Substitutions in a nanobody designed against a peptidyl-prolyl cis-trans isomerase

The target was a peptidyl-prolyl cis-trans isomerase from Gammaproteobacteria.

Target sequence: MIRFETSHGAFVVELFPKEAPITVENFQRYVDDGHFDGTIFHRIVPGFVIQGGGFTADFVNKRTRAPISNEAQNGLKNLRGTLSMARTSDINSATSQFFVNLADNAFLDHGPRDFGYAVFGRSPYGC

Starting nanobody, numbered sequentially along the chain: DVQLQASGGGSVQAGGSLRLSCVASQNLSSMNAVGWYRQVPGSQRERVALIYGDRIKYAGSVEGRFTISRDNAKNSIYLQMNNLKPEDSAVYYCRAIVDHEYWGQGTQVTVSS

Here is the predicted structure of the unmutated complex.
């Protein structure tokens, strides 16, 4: 369980370091740096995801570390309440942005048609 | 991915007007923020105008002279620039934020005294 601050308040999440060791270490470093302070959920798609961790309320892009390898092959599914890394079309482009699944989003899972999005945690008490 | 195509730049004398356009490859209604930025060679890009939600912000140096707008039916973002000054000369870039930020290729504005 870790707690971090955003412009929308504090969030508490359970991380999955066994399944997503690179992703969890990366996320923990951003948390320890206070990176998410002042960030917003800049993309809200009802029934799908909420996405944040990259922009302030003034839409200033927060400086990030180098991108990480995608751990979407870890066997975890993009189920409602899970956290996954946002990325560009480059599967190894994730840095600090993440999303919370608002539904079971099986099409985001690793498979033959899409490499998928790496699940690395969940919110046990609602987001 | 979103592709943005900026146009409408050109040369104009001080006091003149120009209207910049930026056409998006995707529906603008899904965009959480849209804006115009400018860059003089050797400097970082600076924000000129931003629309986010129902709010608009302008740089202090352009407030009252520039107007940002969007036309969702045409997937277009506009910057109306009135009473142009030589210090407004720059490459102007449109920006859109959906999942990530996206930039247009830029359009040159040159204002002569």
């Amino acid at each position: 369980m870790i707690r971090f601050e955003t412009s929308h308040g504090a969030f508490v999440v359970e991380l999955f370091p066994k399944e997503a060791p690179i992703t969890v270490e990366n996320f923990q470093r951003y948390v320890d740096d206070g990176h998410f302070d002042g960030t917003i959920f800049h993309r809200i798609v009802p029934g799908f995801v909420i996405q944040g961790g990259g922009f302030t309320a003034d839409f200033v892009n927060k400086r990030t570390r180098a991108p990480i390898s995608n751990e979407a092959q870890n066997g975890l599914k993009n189920l409602r309440g899970t956290l996954s890394m946002a990325r560009t079309s480059d599967i190894n482009s994730a840095t600090s942005q993440f999303f919370v699944n608002l539904a079971d989003n099986a099409f985001l899972d690793h498979g033959p048609r899409d490499f998928g999005y790496a699940v690395f945690g969940r919110s046990p008490y609602g987001c | 991915d979103v592709q943005l195509q900026a146009s409408g730049g050109g040369s104009v004398q001080a006091g003149g007007s120009l209207r910049l356009s930026c056409v998006a490859s995707q529906n603008l209604s899904s965009m959480n923020a849209v804006g115009w930025y400018r860059q003089v060679p050797g400097s970082q890009r600076e924000r000129v105008a931003l629309i986010y939600g129902d709010r608009i912000k302008y740089a202090g140096s352009v407030e009252g002279r520039f107007t940002i707008s969007r036309d969702n039916a045409k997937n277009s973002i506009y910057l109306q620039m009135n009473n142009l000054k030589p210090e407004d000369s720059a490459v102007y870039y449109c920006r859109a934020i959906v999942d990530h930020e996206y930039w247009g290729q830029g359009t040159q504005v040159t204002v002569s005294s």

Nothing here was measured; every structure and outcome is a computed prediction.

The first trial, N32V/D99F, was a large predicted regression from the starting design. Binder N32 in CDR1 had rested against target H42 and hydrogen-bonded to its backbone. Binder D99 in CDR3 had made backbone hydrogen bonds with target H42 and Q51 and lain against R43. With both polar side chains made hydrophobic, no reliable complex was modelled, and neither substitution could be blamed separately.

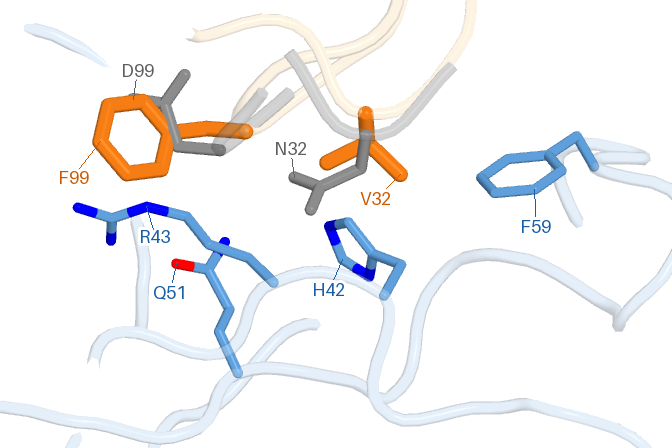
N32V/D99F near target H42, R43, Q51 and F59, with old side chains gray, new ones orange and target residues blue. In every panel, a dashed line is a polar contact in that particular model; the discussion ignores those that don't recur across predictions.

For A33P/R95H, predicted affinity fell far below the parent's. Binder A33 in CDR1 had touched the ring of target F59, and R95 in CDR3 had hydrogen-bonded to the F59 backbone. The variant found no dependable placement. Proline may have distorted the binder's backbone, although the pairing left the cause open.

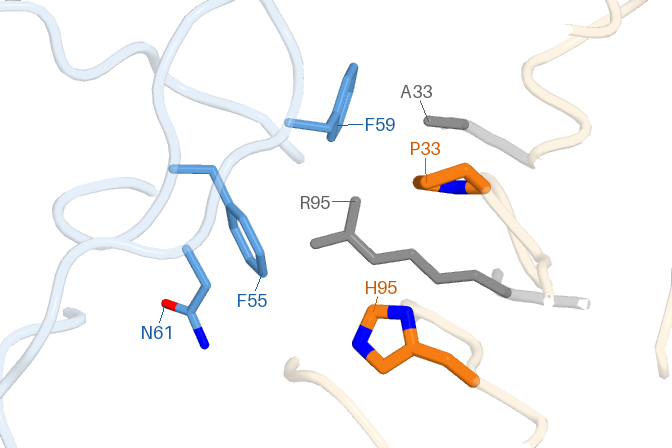
A33P/R95H near target F55, F59 and N61.

With N32E/V98F, the binder was expected to bind about as before. E32 gave up the hydrogen bond to target H42 but lay against H42 and R43, while binder R95 gained a hydrogen bond to target N61. Phenylalanine at CDR3 position 98 only grazed target H42 and R43, as valine had, so the added bulk found little use.

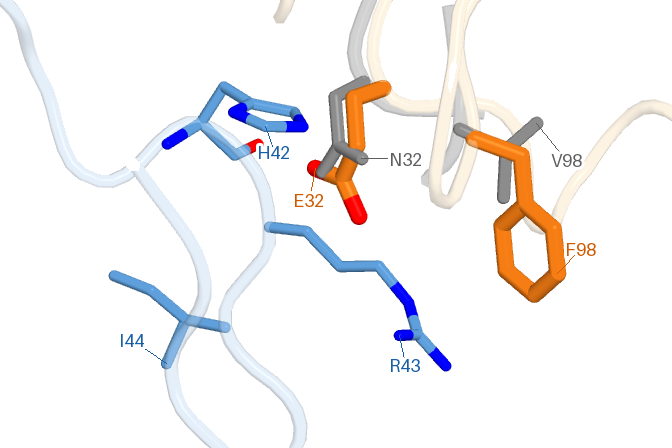
N32E/V98F near target H42, R43 and I44.

V98N greatly destabilized the predicted complex, leaving no credible pose. Binder V98 had hardly touched the target, so lost contacts did not explain this. A hydrophobic residue here may help hold CDR3 in shape.

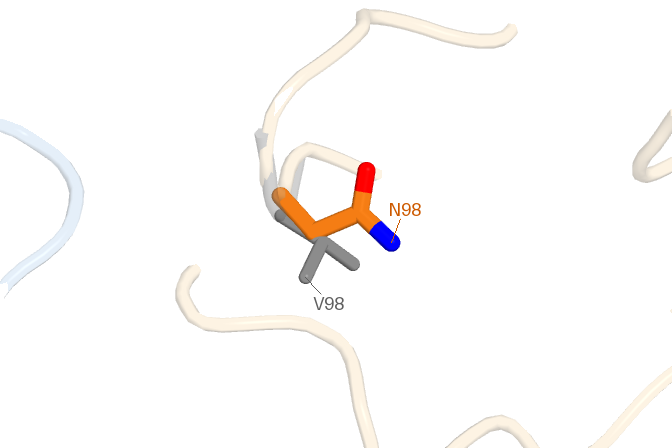
V98N, with no target residue close enough to be drawn.

N32Q/D99N brought no clear predicted change from the parent. Binder Q32 traded the contacts with target H42 for packing against R43 and F59. N99 kept the backbone hydrogen bonds with target H42 and Q51 but left R43. Asparagine is nearly the shape of aspartate, which suggested that a negative charge at 99 was not essential.

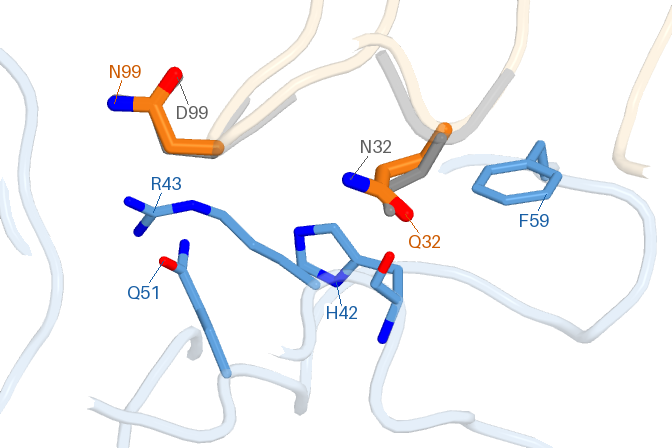
N32Q/D99N near target H42, R43, Q51 and F59.

R95H alone neither raised nor lowered predicted affinity appreciably. The shorter histidine lost the hydrogen bond to target F59 and made no lasting contact, and binder E101 slipped off target F55. These contacts seemed dispensable, which pointed to the proline, or the combination, as the trouble in A33P/R95H.

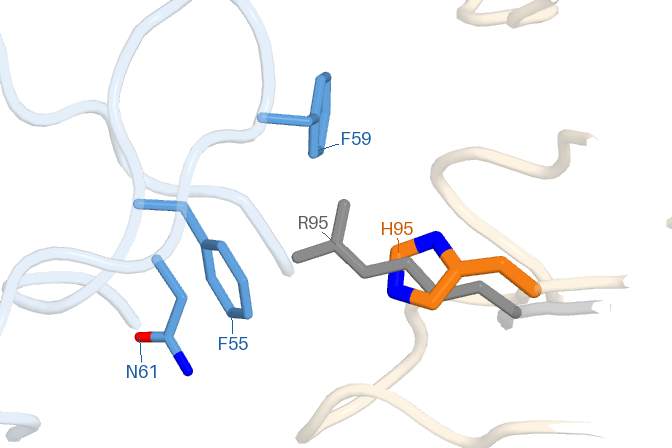
R95H near target F55, F59 and N61.

With A33S/E101A, the binder was predicted to bind far less well, and its position on the target became uncertain. Serine put a hydroxyl where binder A33 had met target F59. Alanine removed most of CDR3 residue E101, which had lain against target F55 and N61 and hydrogen-bonded to N61. Either change could have been responsible.

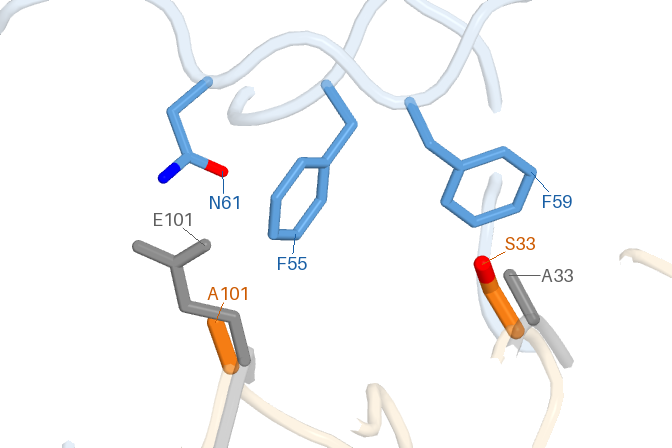
A33S/E101A near target F55, F59 and N61.

E101Y severely destabilized the modelled complex, and no trustworthy pose emerged. This time the effect belonged to binder position 101 alone. Glutamate's flexible stem and polar tip probably suited target F55 and N61 in a way that a rigid ring could not match.

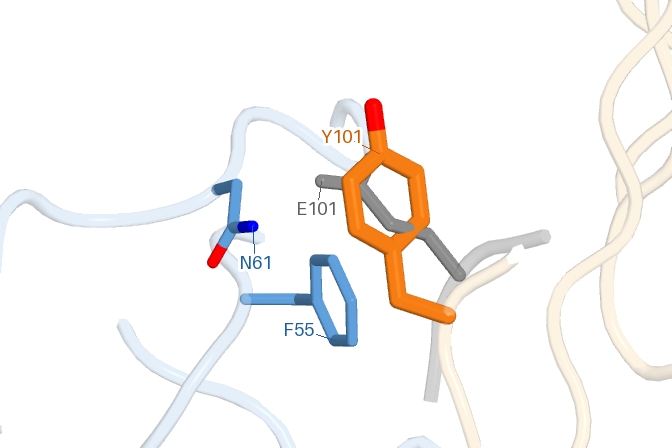
E101Y laid onto the earlier design's pose, near target F55 and N61.

I97V/D99L was a large predicted step back, with no settled binding position. Binder I97 in CDR3 had packed against target F55 and F59, and valine offered those rings one carbon fewer. Leucine brought a hydrophobic side chain to the polar surroundings of target H42, R43 and Q51. Their effects could not be separated.

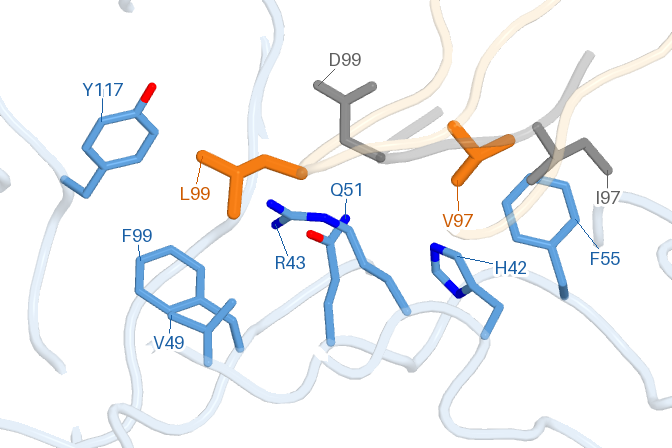
I97V/D99L near target H42, R43, Q51 and F55.

S30I raised predicted affinity over the parent's. Neither serine nor isoleucine at this CDR1 position touched the target consistently, so contacts did not account for the gain; an effect on loop shape was one possibility. The variant became the new parent.

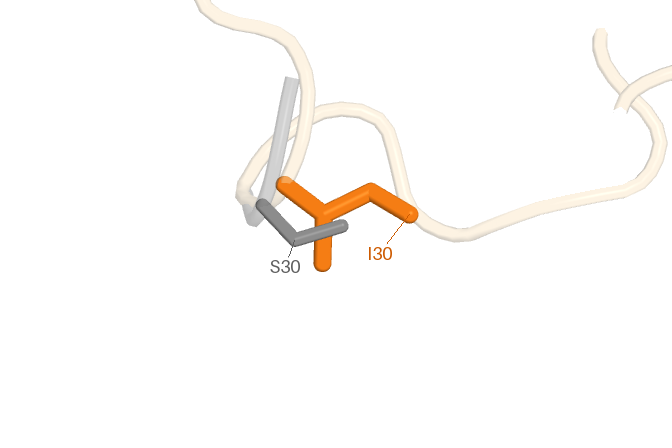
S30I, with no target residue close enough to be drawn.

With I97M/D99Y, binding was expected to be much weaker, and no convincing complex formed. Methionine replaced the branched binder side chain that had met target F55 and F59, and tyrosine put a large ring at the site beside target H42 and Q51. Bulk at 99 was a recurring suspect, though again accompanied by another substitution.

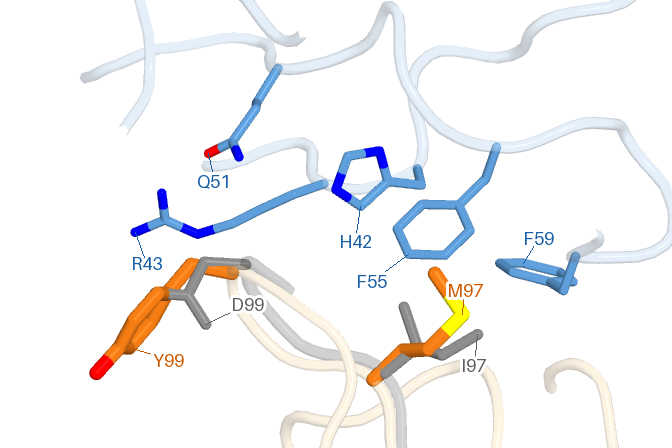
I97M/D99Y laid onto the earlier design's pose, near target H42, R43, Q51, F55 and F59.

Y52R/H100F greatly stabilized the predicted complex. In CDR2, Y52 had only packed against target F59; arginine kept that contact, reached H42 and hydrogen-bonded to the backbone of target F41 and H42. In CDR3, H100 had hydrogen-bonded to the target R87 backbone and touched T88. Phenylalanine gave up that bond but settled against target A86, R87, T88 and Q97. Arginine's reach and the ring's broader packing could both have helped, and both were carried forward.

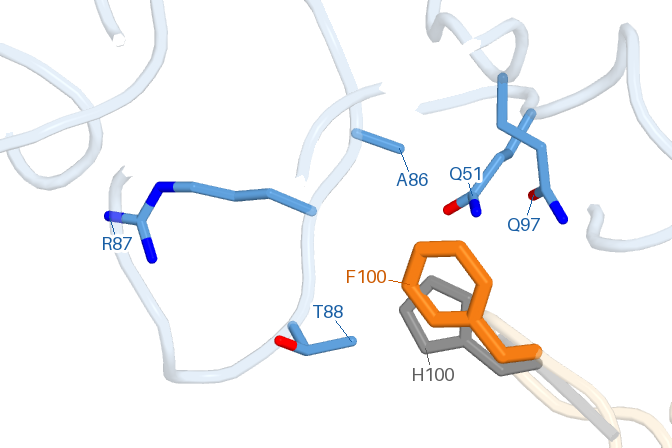
H100F near target Q51, A86, R87, T88 and Q97.

L50N/R55W, both in CDR2, was predicted to be about level with the parent. Binder N50 touched target F59 as leucine had, and W55 joined it there, whereas R55 had made no stable contact. Further packing around F59 brought no net benefit, and the pair was not kept.

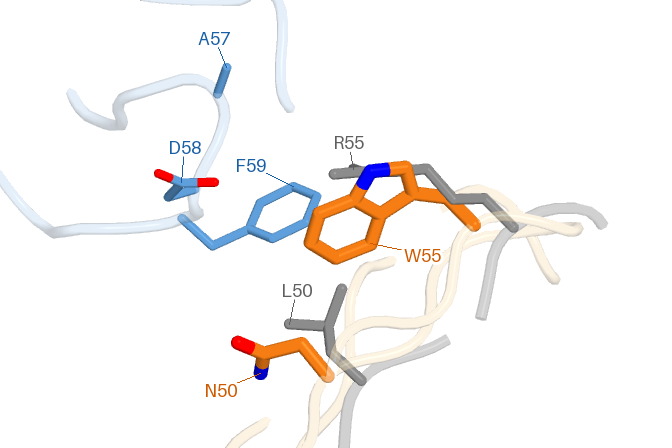
L50N/R55W near target A57, D58 and F59.

R95Y/D99S lowered predicted affinity. Binder Y95 lost the hydrogen bond to target F59 and only brushed F55 and F59, although framework R47 picked up a bond to the F59 backbone. S99 preserved the backbone hydrogen bonds with target H42 and Q51. A small polar residue at 99 was thus compatible with docking, but the source of the loss remained unresolved.

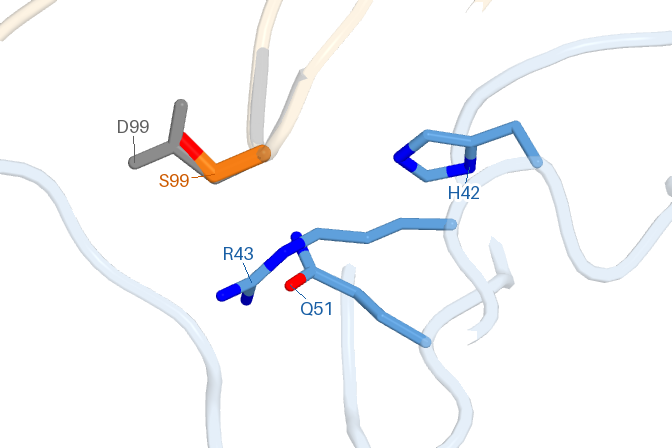
D99S near target H42, R43 and Q51.

With V98S, the binder was expected to hold the target less tightly. S98 gained a backbone hydrogen bond with target H42, but binder R52 lost its bond and packing there, and binder I97 also lost touch with H42. The new bond apparently did not repay what its neighbours gave up.

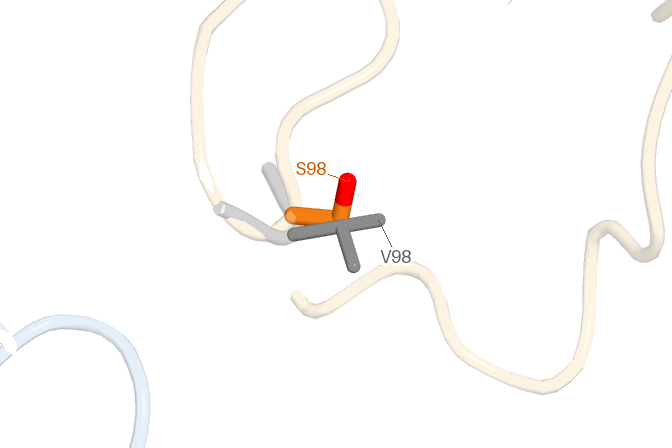
V98S, with no target residue close enough to be drawn.

V98D strongly destabilized the predicted complex. Binder D98 formed a salt bridge with target R43 and a backbone hydrogen bond with H42. Binder D1, N32 and R52 also gained hydrogen bonds, to target S89, H42 and A57 respectively. Yet R52 and I97 again lost their H42 contacts. That disruption, perhaps with the cost of stripping water from a carboxylate, seemed to outweigh the polar gains.

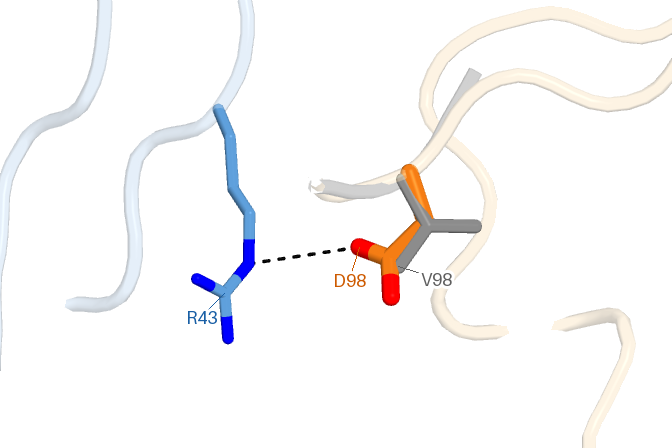
V98D near target R43.

R95N/D99Y was a steep predicted decline from the parent and could not be placed reliably. Asparagine shortened the binder side chain that had reached the target F59 backbone, and tyrosine again stood in for D99 beside target H42 and Q51. The earlier tolerance of R95H made tyrosine the likelier cause, without proving it.

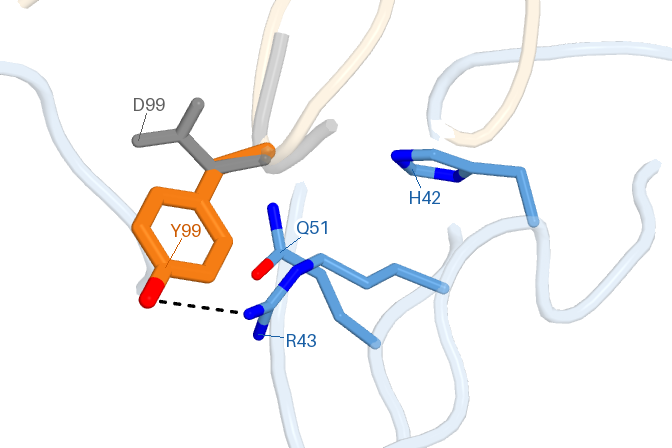
D99Y near target H42, R43 and Q51.

N32V/V98S increased predicted affinity. Binder N32 had no persistent contact in this parent, whereas V32 packed against target H42, R43 and F59. S98 made its backbone hydrogen bond with H42, and binder D1 bonded to target S89, while R52 lost its H42 contacts and L50 left F59. Since V98S alone had set the same parent back, V32 made the difference, perhaps by supplying nonpolar packing beside H42. Whether it needed S98 was untested. Both were carried forward.

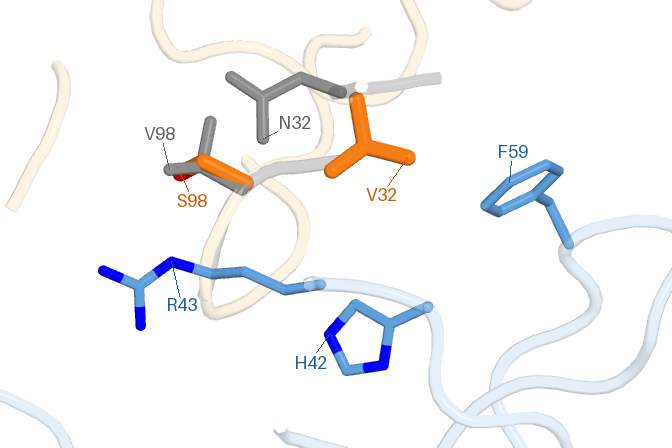
N32V/V98S near target H42, R43 and F59.

With D99W/F100L, predicted binding was far weaker, and no secure pose remained. Tryptophan put the largest side chain where binder D99 had met target H42, R43 and Q51. Leucine removed the ring that had spanned target A86, R87, T88 and Q97. Crowding and lost packing were both plausible.

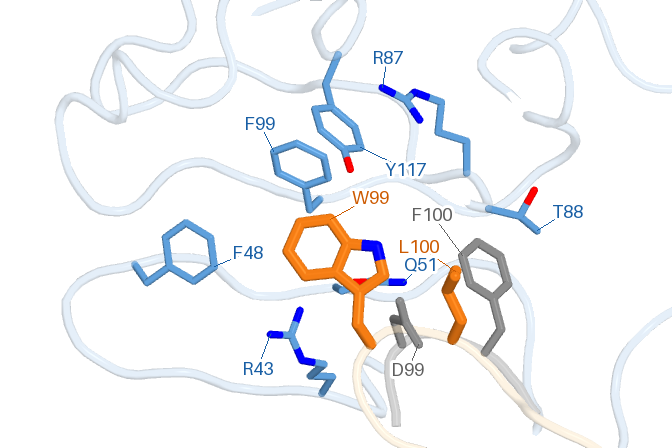
D99W/F100L near target R43, F48, Q51, R87 and T88.

The best design carried S30I, N32V, Y52R, V98S and H100F. It was predicted to bind far better than the starting nanobody, with a confidently modelled interface.

Final sequence: DVQLQASGGGSVQAGGSLRLSCVASQNLSIMVAVGWYRQVPGSQRERVALIRGDRIKYAGSVEGRFTISRDNAKNSIYLQMNNLKPEDSAVYYCRAISDFEYWGQGTQVTVSS

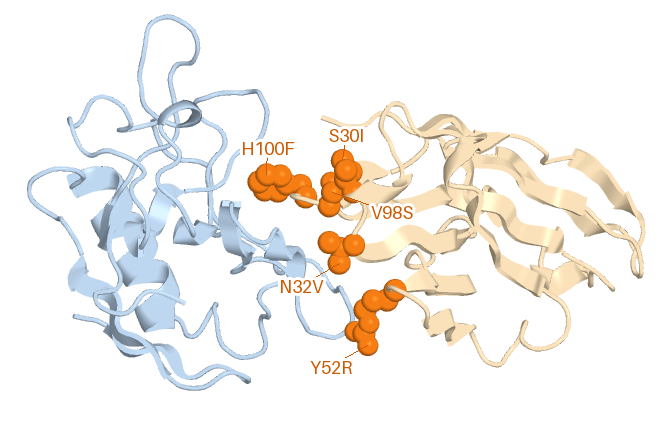
The whole final complex, with the target pale blue, the binder pale orange and side chains that differ from the start as orange spheres.

The predictions favored a binder that covers target F55 and F59 with nonpolar groups while running its CDR3 backbone along target H42 and Q51. Binder V32, A33, I97 and the stem of R52 supplied the packing around F59, with I97 also meeting F55. Binder R47 and R95 hydrogen-bonded to the backbone of target D58 and F59, although histidine was tolerated at 95. Phenylalanine at binder 100, which arrived together with R52, covered target A86 to T88 and Q97. Glutamate was favored at 101, beside target F55 and N61, and isoleucine at 30 helped without direct contact.

At binder 99, the predictions favored a small polar side chain, aspartate or asparagine. Every variant with leucine or an aromatic there lost its pose, though each carried a second substitution. They also argued against tyrosine at 101 and, less directly, proline at 33. Polar substitutions at 98 were unfavorable on their own, even with a salt bridge to target R43, and serine there was part of a gain only alongside V32.